Client: My target is a SnoaL-like domain-containing protein from Actinomycetes: MTDDRAQDPVATARIAAAKAYVDALVSHRSGDVSLHPDCTRVEFGIKTGRNGPHIARSLARGPQFRLIHRISGFEAEVDGHTVTTRYFVHVHPKPLGLAAPVSETFVIDEDDRIRAIVARFGVPRRLRD

The starting design is a 63-residue minibinder: MTRAEALEEAVRRVQLAWDAWQNDEPDETIDAHLKDFDDYPYKNEDLIDLTKLYERVIKIFAQ

The predicted pose of the binder on its target:
């Protein structure tokens, strides 16, 4: 977690909401993620999440997330209601050592629920060449 | 099995998992396709072009 002065509890809560989503990419425990019922998700400009329940189901069962086995290098920035995150997703098969950079933006509502998710990610490559 | 055949097999298994997900098939079916991907003979890394594999996989997930 980046140092955000620890005296800004609003920013901290918003980062925590976004981090819970990112952690669920690996844990698949969608119940840990606070999703607004009308939350949407867009990946590469394509709507991949219609609403909160659909997104939760994809975190729990979606094959694209089941290929992820670890997250590293998590960083977050907060600007008002927007949290921008950057991290690496490490993907199966594990022995191949493949990871991809992710840039992801979360809109967080007044109740610290995620209202919108926008993601872009690169092609996985070996990071330990 | 050739490198091209190994790549197409790996891509096919990911496509099968995606199709199962899209058809709301049971978790066990989806897991079986991905487990086969995970158990694919990745111990012989020269059989699969790592860059090409995930270029194809990302396109599947963007459907």
């Amino acid at each position: 977690m980046t140092d955000d002065r620890a005296q800004d509890p609003v920013a901290t809560a918003r980062i925590a909401a976004a981090k819970a989503y990112v952690d669920a990419l690996v844990s698949h425990r969608s119940g840990d993620v606070s999703l607004h019922p009308d939350c949407t998700r867009v990946e590469f400009g394509i709507k991949t999440g219609r609403n909160g329940p659909h997104i939760a189901r994809s975190l729990a069962r979606g094959p694209q997330f089941r290929l992820i086995h670890r997250i590293s290098g998590f960083e977050a920035e907060v600007d008002g209601h927007t949290v921008t995150t950057r991290y690496f997703v490490h993907v199966h098969p594990k022995p191949l050592g493949l990871a991809a950079p992710v840039s992801e933006t979360f809109v967080i509502d007044e109740d610290d629920r995620i209202r919108a998710i926008v993601a872009r990610f690169g092609v996985p490559r070996r990071l330990r060449d | 099995m050739t490198r091209a055949e190994a790549l197409e097999e790996a891509v096919r298994r990911v496509q099968l998992a995606w199709d199962a997900w899209q058809n709301d098939e049971p978790d066990e079916t989806i897991d079986a396709h991905l487990k086969d991907f995970d158990d694919y003979p990745y111990k012989n890394e020269d059989l699969i072009d790592l860059t090409k594999l995930y270029e194809r996989v990302i396109k599947i997930f963007a459907q």

What does the site look like?

Consultant: Binder helix 1, the following loop and early helix 2 meet target Pro63 and a basic rim of Arg57, Arg61 and Arg66. Helices 2 and 3 cover a largely hydrophobic surface that includes target Leu67, Pro93, Leu96, Leu98 and Val123. All structures and effects here come from computed predictions, not measurements.

Client: What does the binder change Glu45→Arg do?

Consultant: Predicted affinity increases, and this mutant becomes the baseline. Glu45 only grazes target Arg126, while Arg45 grazes target Leu96, which binder Tyr42 now also contacts. That added packing may help, though such light contacts explain little.

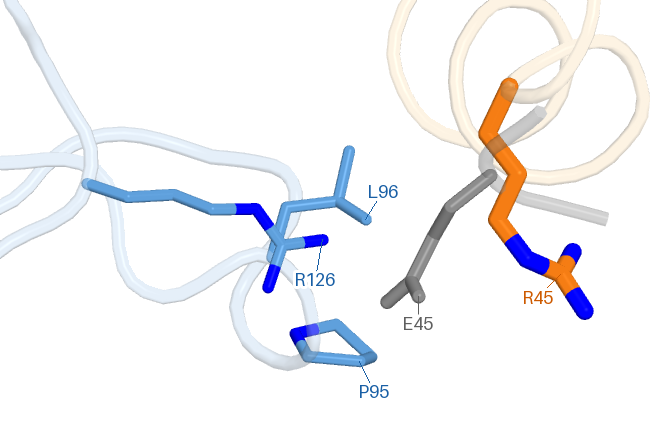
Glu45→Arg near target Pro95, Leu96 and Arg126, with the old side chain gray, the new one orange and target residues blue. In every panel, a dashed line is a polar contact in that particular model; some don't hold up in repeat predictions, and the text doesn't count them.

Client: And Leu34→Ile?

Consultant: It is predicted to be neutral, so Leu34 stays. Isoleucine still meets target Pro63 and Arg66 but misses Leu67. Binder Ala17 gains contact with target Pro63, while the binder loop loses a salt bridge and a hydrogen bond to target Arg61.

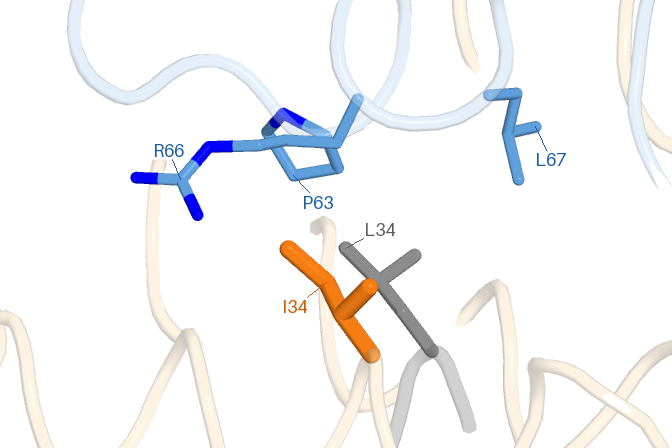
Leu34→Ile beside target Pro63, Arg66 and Leu67.

Client: What about Trp21→Asp, Asp27→Leu and Asp38→Ser together?

Consultant: Predicted affinity increases greatly, and all three enter the baseline. Asp21 replaces broad tryptophan packing with salt bridges to target Arg57 and Arg61. Leu27 gives up a salt bridge to target Arg61 and lies against Arg66, while Ser38 largely withdraws from target His92 and Pro93. This mutant alone cannot assign the credit.

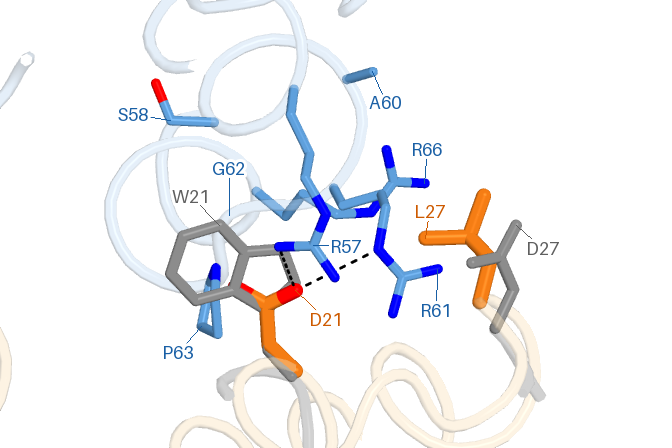
Trp21→Asp and Asp27→Leu among target Arg57, Arg61, Pro63 and Arg66.

Client: How does Asp21→Ile fare?

Consultant: It is predicted to be very harmful. Isoleucine cannot form aspartate's salt bridges to target Arg57 and Arg61, and its branched shape may fit poorly. The mutant cannot be placed reliably, so its contacts are unknown.

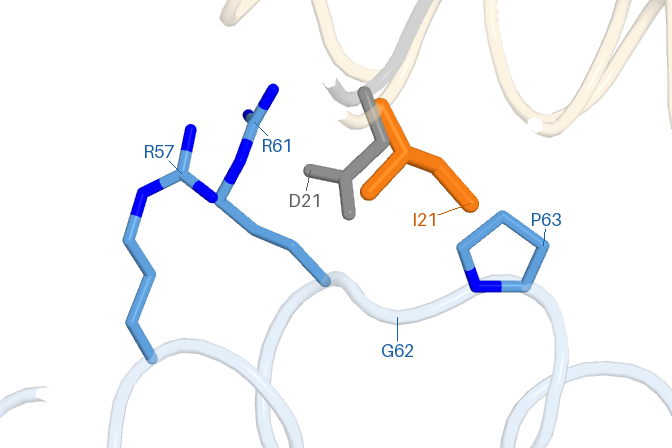
Asp21→Ile laid onto the earlier design's pose, near target Arg57, Arg61 and Pro63.

Client: What happens with Phe61→Leu?

Consultant: Predicted affinity decreases sharply. Phenylalanine spans target Pro63, Gln64 and Leu67, whereas leucine reaches only Gln64, and binder Pro41 loses target Pro93. The ring's breadth seems necessary to cover this patch.

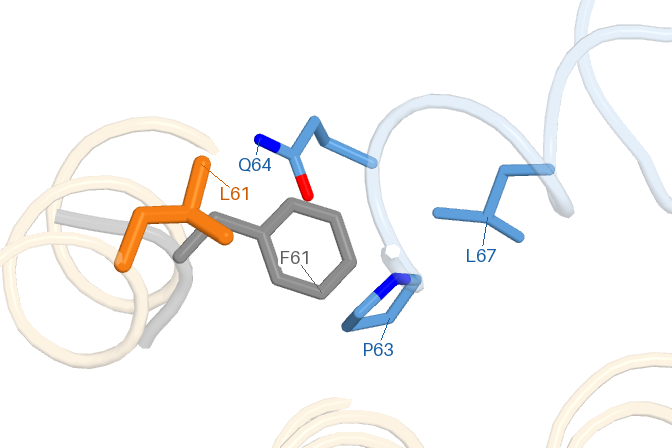
Phe61→Leu beside target Pro63, Gln64 and Leu67.

Client: And Ala20→Ile with Tyr42→Val?

Consultant: The pair is predicted to be very harmful, leaving no trustworthy model of the complex. In the baseline, Ala20 just brushes target Arg61, and Tyr42 covers target Pro93, Pro95 and Leu96. Losing the ring, crowding position 20, or both could be responsible.

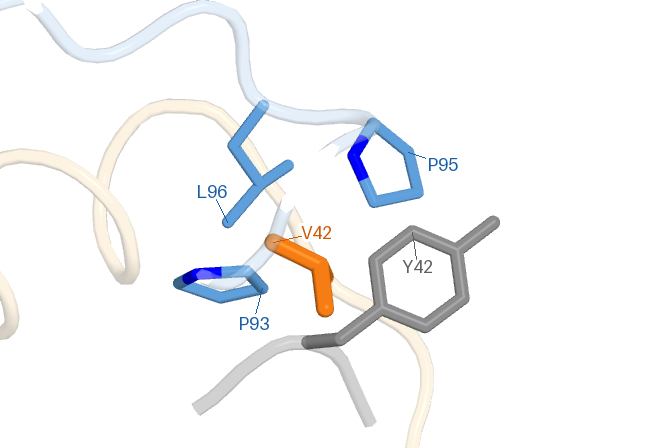
Tyr42→Val laid onto the earlier design's pose, near target Pro93, Pro95 and Leu96.

Client: What does Asp31→Trp do?

Consultant: Predicted affinity decreases, so Asp31 stays. Tryptophan rests against target Arg66 but forfeits the salt bridge to it, suggesting that charge matters more than bulk here. Elsewhere, binder Ile30 gains target Pro63 and binder Pro41 loses target Pro93.

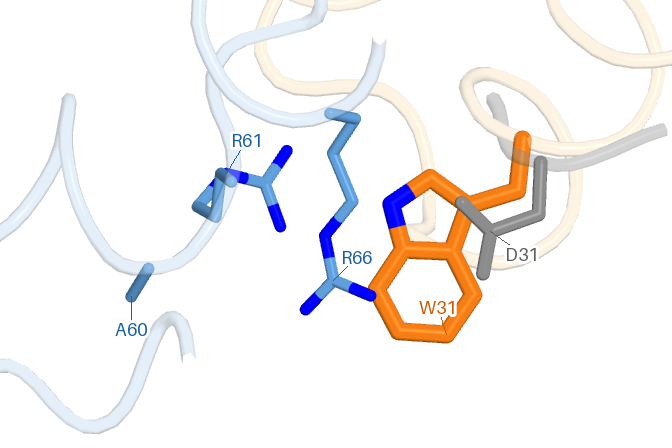
Asp31→Trp near target Ala60, Arg61 and Arg66.

Client: What about Asp21→Trp?

Consultant: Restoring tryptophan is predicted to be helpful and gives a new baseline. The salt bridges go, but the ring spreads over target Arg57, Ser58, Arg61, Gly62 and Pro63, and that coverage may outweigh them. The earlier triple change therefore probably owes its gain to Leu27, Ser38 or both.

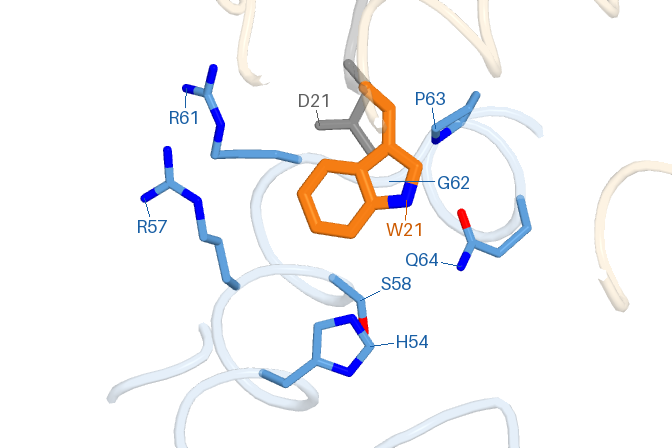
Asp21→Trp against target Arg57, Ser58, Arg61, Gly62 and Pro63.

Client: How about Ile30→Leu, Ser38→Thr and Glu55→Asp?

Consultant: Together they cause a large decrease in predicted affinity. Leu30 keeps contact with target Pro63, and Thr38 sits more firmly on target His92 and Pro93. The shorter Asp55 nearly loses target Val123, and binder Ala17 leaves target Pro63. These modest shifts do not single out a cause.

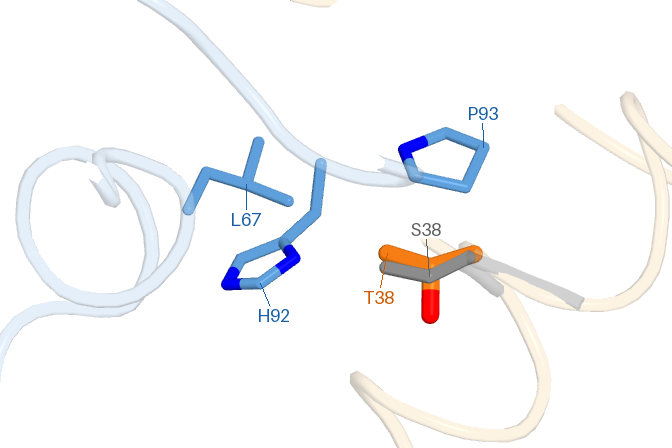
Ser38→Thr near target Leu67, His92 and Pro93.

Client: And Arg45→Val?

Consultant: This change is predicted to be harmful. Valine contacts target Leu96 more fully than arginine does, and binder Phe37 gains target Pro93, but binder Ile58 loses target Phe121. The contacts offer no clear explanation.

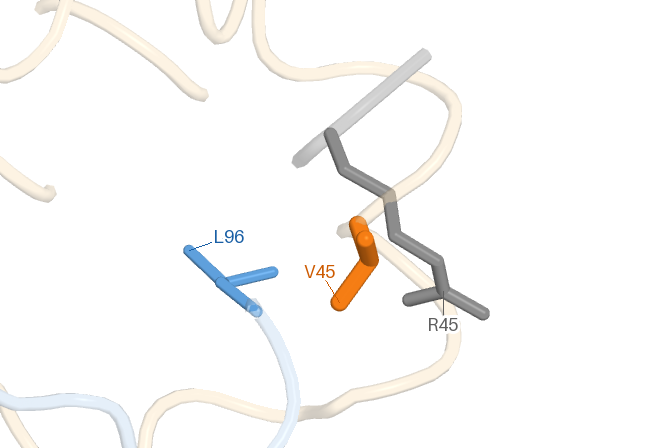
Arg45→Val beside target Leu96.

Client: What does Ser38→Ile do?

Consultant: Predicted affinity holds roughly steady, and Ser38 stays. Isoleucine settles against target Leu67, His92 and Pro93, which serine only skims, so filling this space apparently adds little.

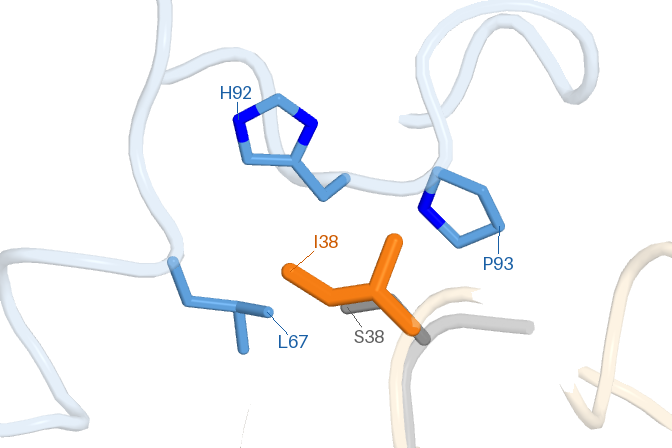
Ser38→Ile beside target Leu67, His92 and Pro93.

Client: What about Pro41→Val with Ala62→Tyr?

Consultant: Predicted affinity increases, and both join the baseline. Pro41 only brushes target Leu96, whereas Val41 rests on target Pro93 and may make the helix more regular. Ala62 scarcely reaches target Ile46 and Thr48, whereas Tyr62 hydrogen-bonds to target Glu43 and contacts Phe44, Thr48, Gln64 and Phe121. Either change could contribute.

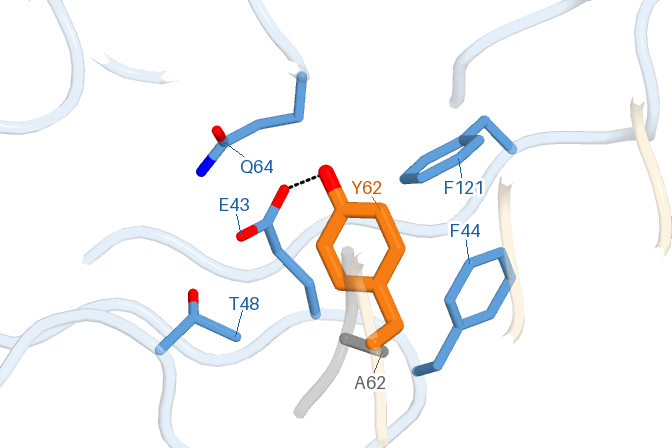
Ala62→Tyr among target Glu43, Phe44, Thr48, Gln64 and Phe121.

Client: And Glu55→Gln?

Consultant: It is predicted to be harmless but brings no gain, so Glu55 remains. Both side chains lie against target Val123, which suggests that the charge is dispensable.

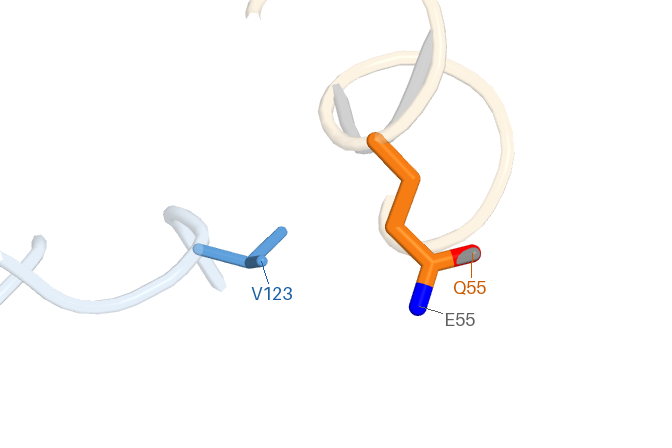
Glu55→Gln beside target Val123.

Client: How does Trp21→Glu fare?

Consultant: Predicted affinity is about the same, and Trp21 stays. Glutamate retains only target Arg61 and Pro63 from tryptophan's wider footprint. Its negative charge may compensate near the arginines, although no salt bridge appears.

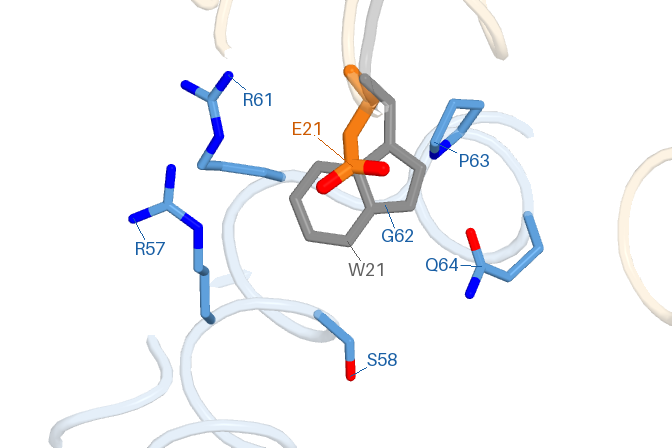
Trp21→Glu near target Arg57, Ser58, Arg61 and Pro63.

Client: What about Ser38→Asp with Ile58→Gly?

Consultant: The pair is predicted to be neutral, leaving the baseline as it is. Asp38 contacts target His92 and Pro93 more fully than serine and hydrogen-bonds to the histidine. Gly58 gives up target Phe44 and Val123, and binder Tyr62 loses its hydrogen bond. Gains and losses may cancel, or neither change may matter much.

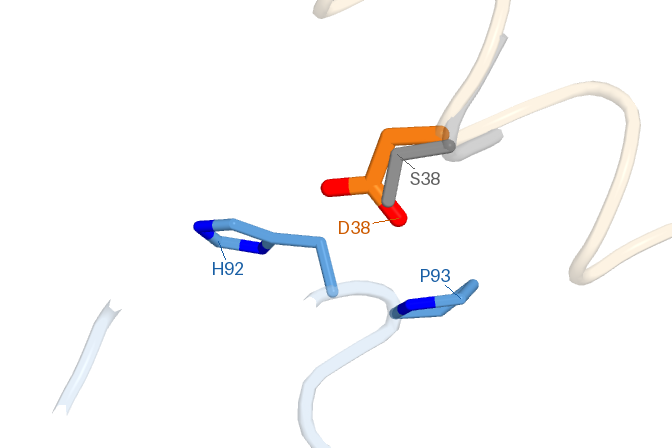
Ser38→Asp beside target His92 and Pro93.

Client: And Ser38→His with Val41→Phe?

Consultant: Predicted affinity decreases. His38 adds packing against target Leu67, His92 and Pro93, and Phe41 extends beyond target Pro93 to Leu96 and Leu98. However, binder Leu50 loses target Leu96, and binder Tyr54 trades target Val91 and its hydrogen bond to the His92 backbone for Val123 and one to the Gly122 backbone. The added bulk may displace helix 3.

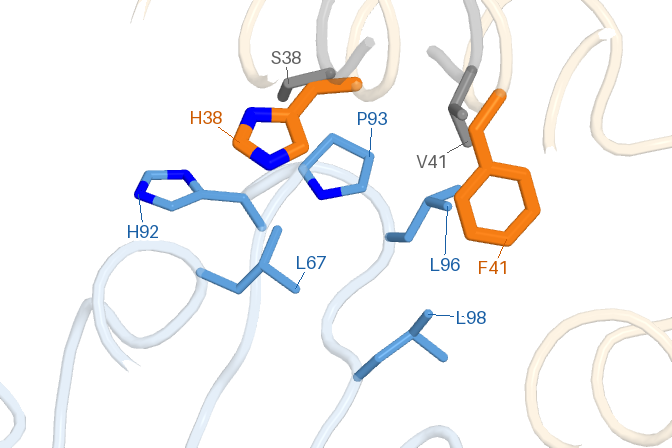
Val41→Phe and Ser38→His among target Leu67, His92, Pro93, Leu96 and Leu98.

Client: Which design is best overall?

Consultant: The one carrying Asp27→Leu, Asp38→Ser, Pro41→Val, Glu45→Arg and Ala62→Tyr: MTRAEALEEAVRRVQLAWDAWQNDEPLETIDAHLKDFSDYVYKNRDLIDLTKLYERVIKIFYQ

Its predicted affinity is far above the starting design's, and its interface is modelled with confidence.

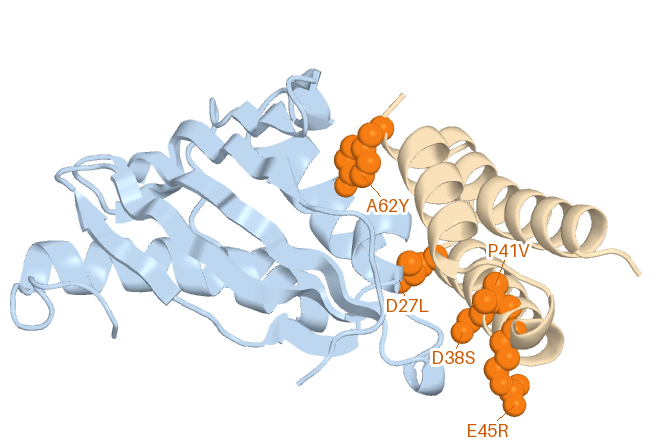
The final complex, with the target pale blue, the binder pale orange and side chains that differ from the start as orange spheres.

Client: So what does this target want from a binder?

Consultant: The predictions favor broad aromatic coverage, most clearly Phe61 over target Pro63, Gln64 and Leu67. Tyr42 on the target's Pro93 loop, Val41 beside it and Tyr62 at target Glu43 also look favorable, though the evidence comes from paired changes. Binder Leu50 and Tyr54 cover target Leu98, but neither is varied.

At the basic rim, they favor tryptophan or glutamate at binder position 21, Asp31 paired with target Arg66, and possibly Leu27 alongside. Arginine is preferred at binder position 45, while 34 accepts leucine or isoleucine, 38 serine or isoleucine, and 55 glutamate or glutamine.

They argue against Ile21, Trp31, Val45, Leu61 and combined bulk at 38 and 41 in the binder. Extra contact at one position does not reliably raise predicted affinity, especially when it disturbs contacts nearby.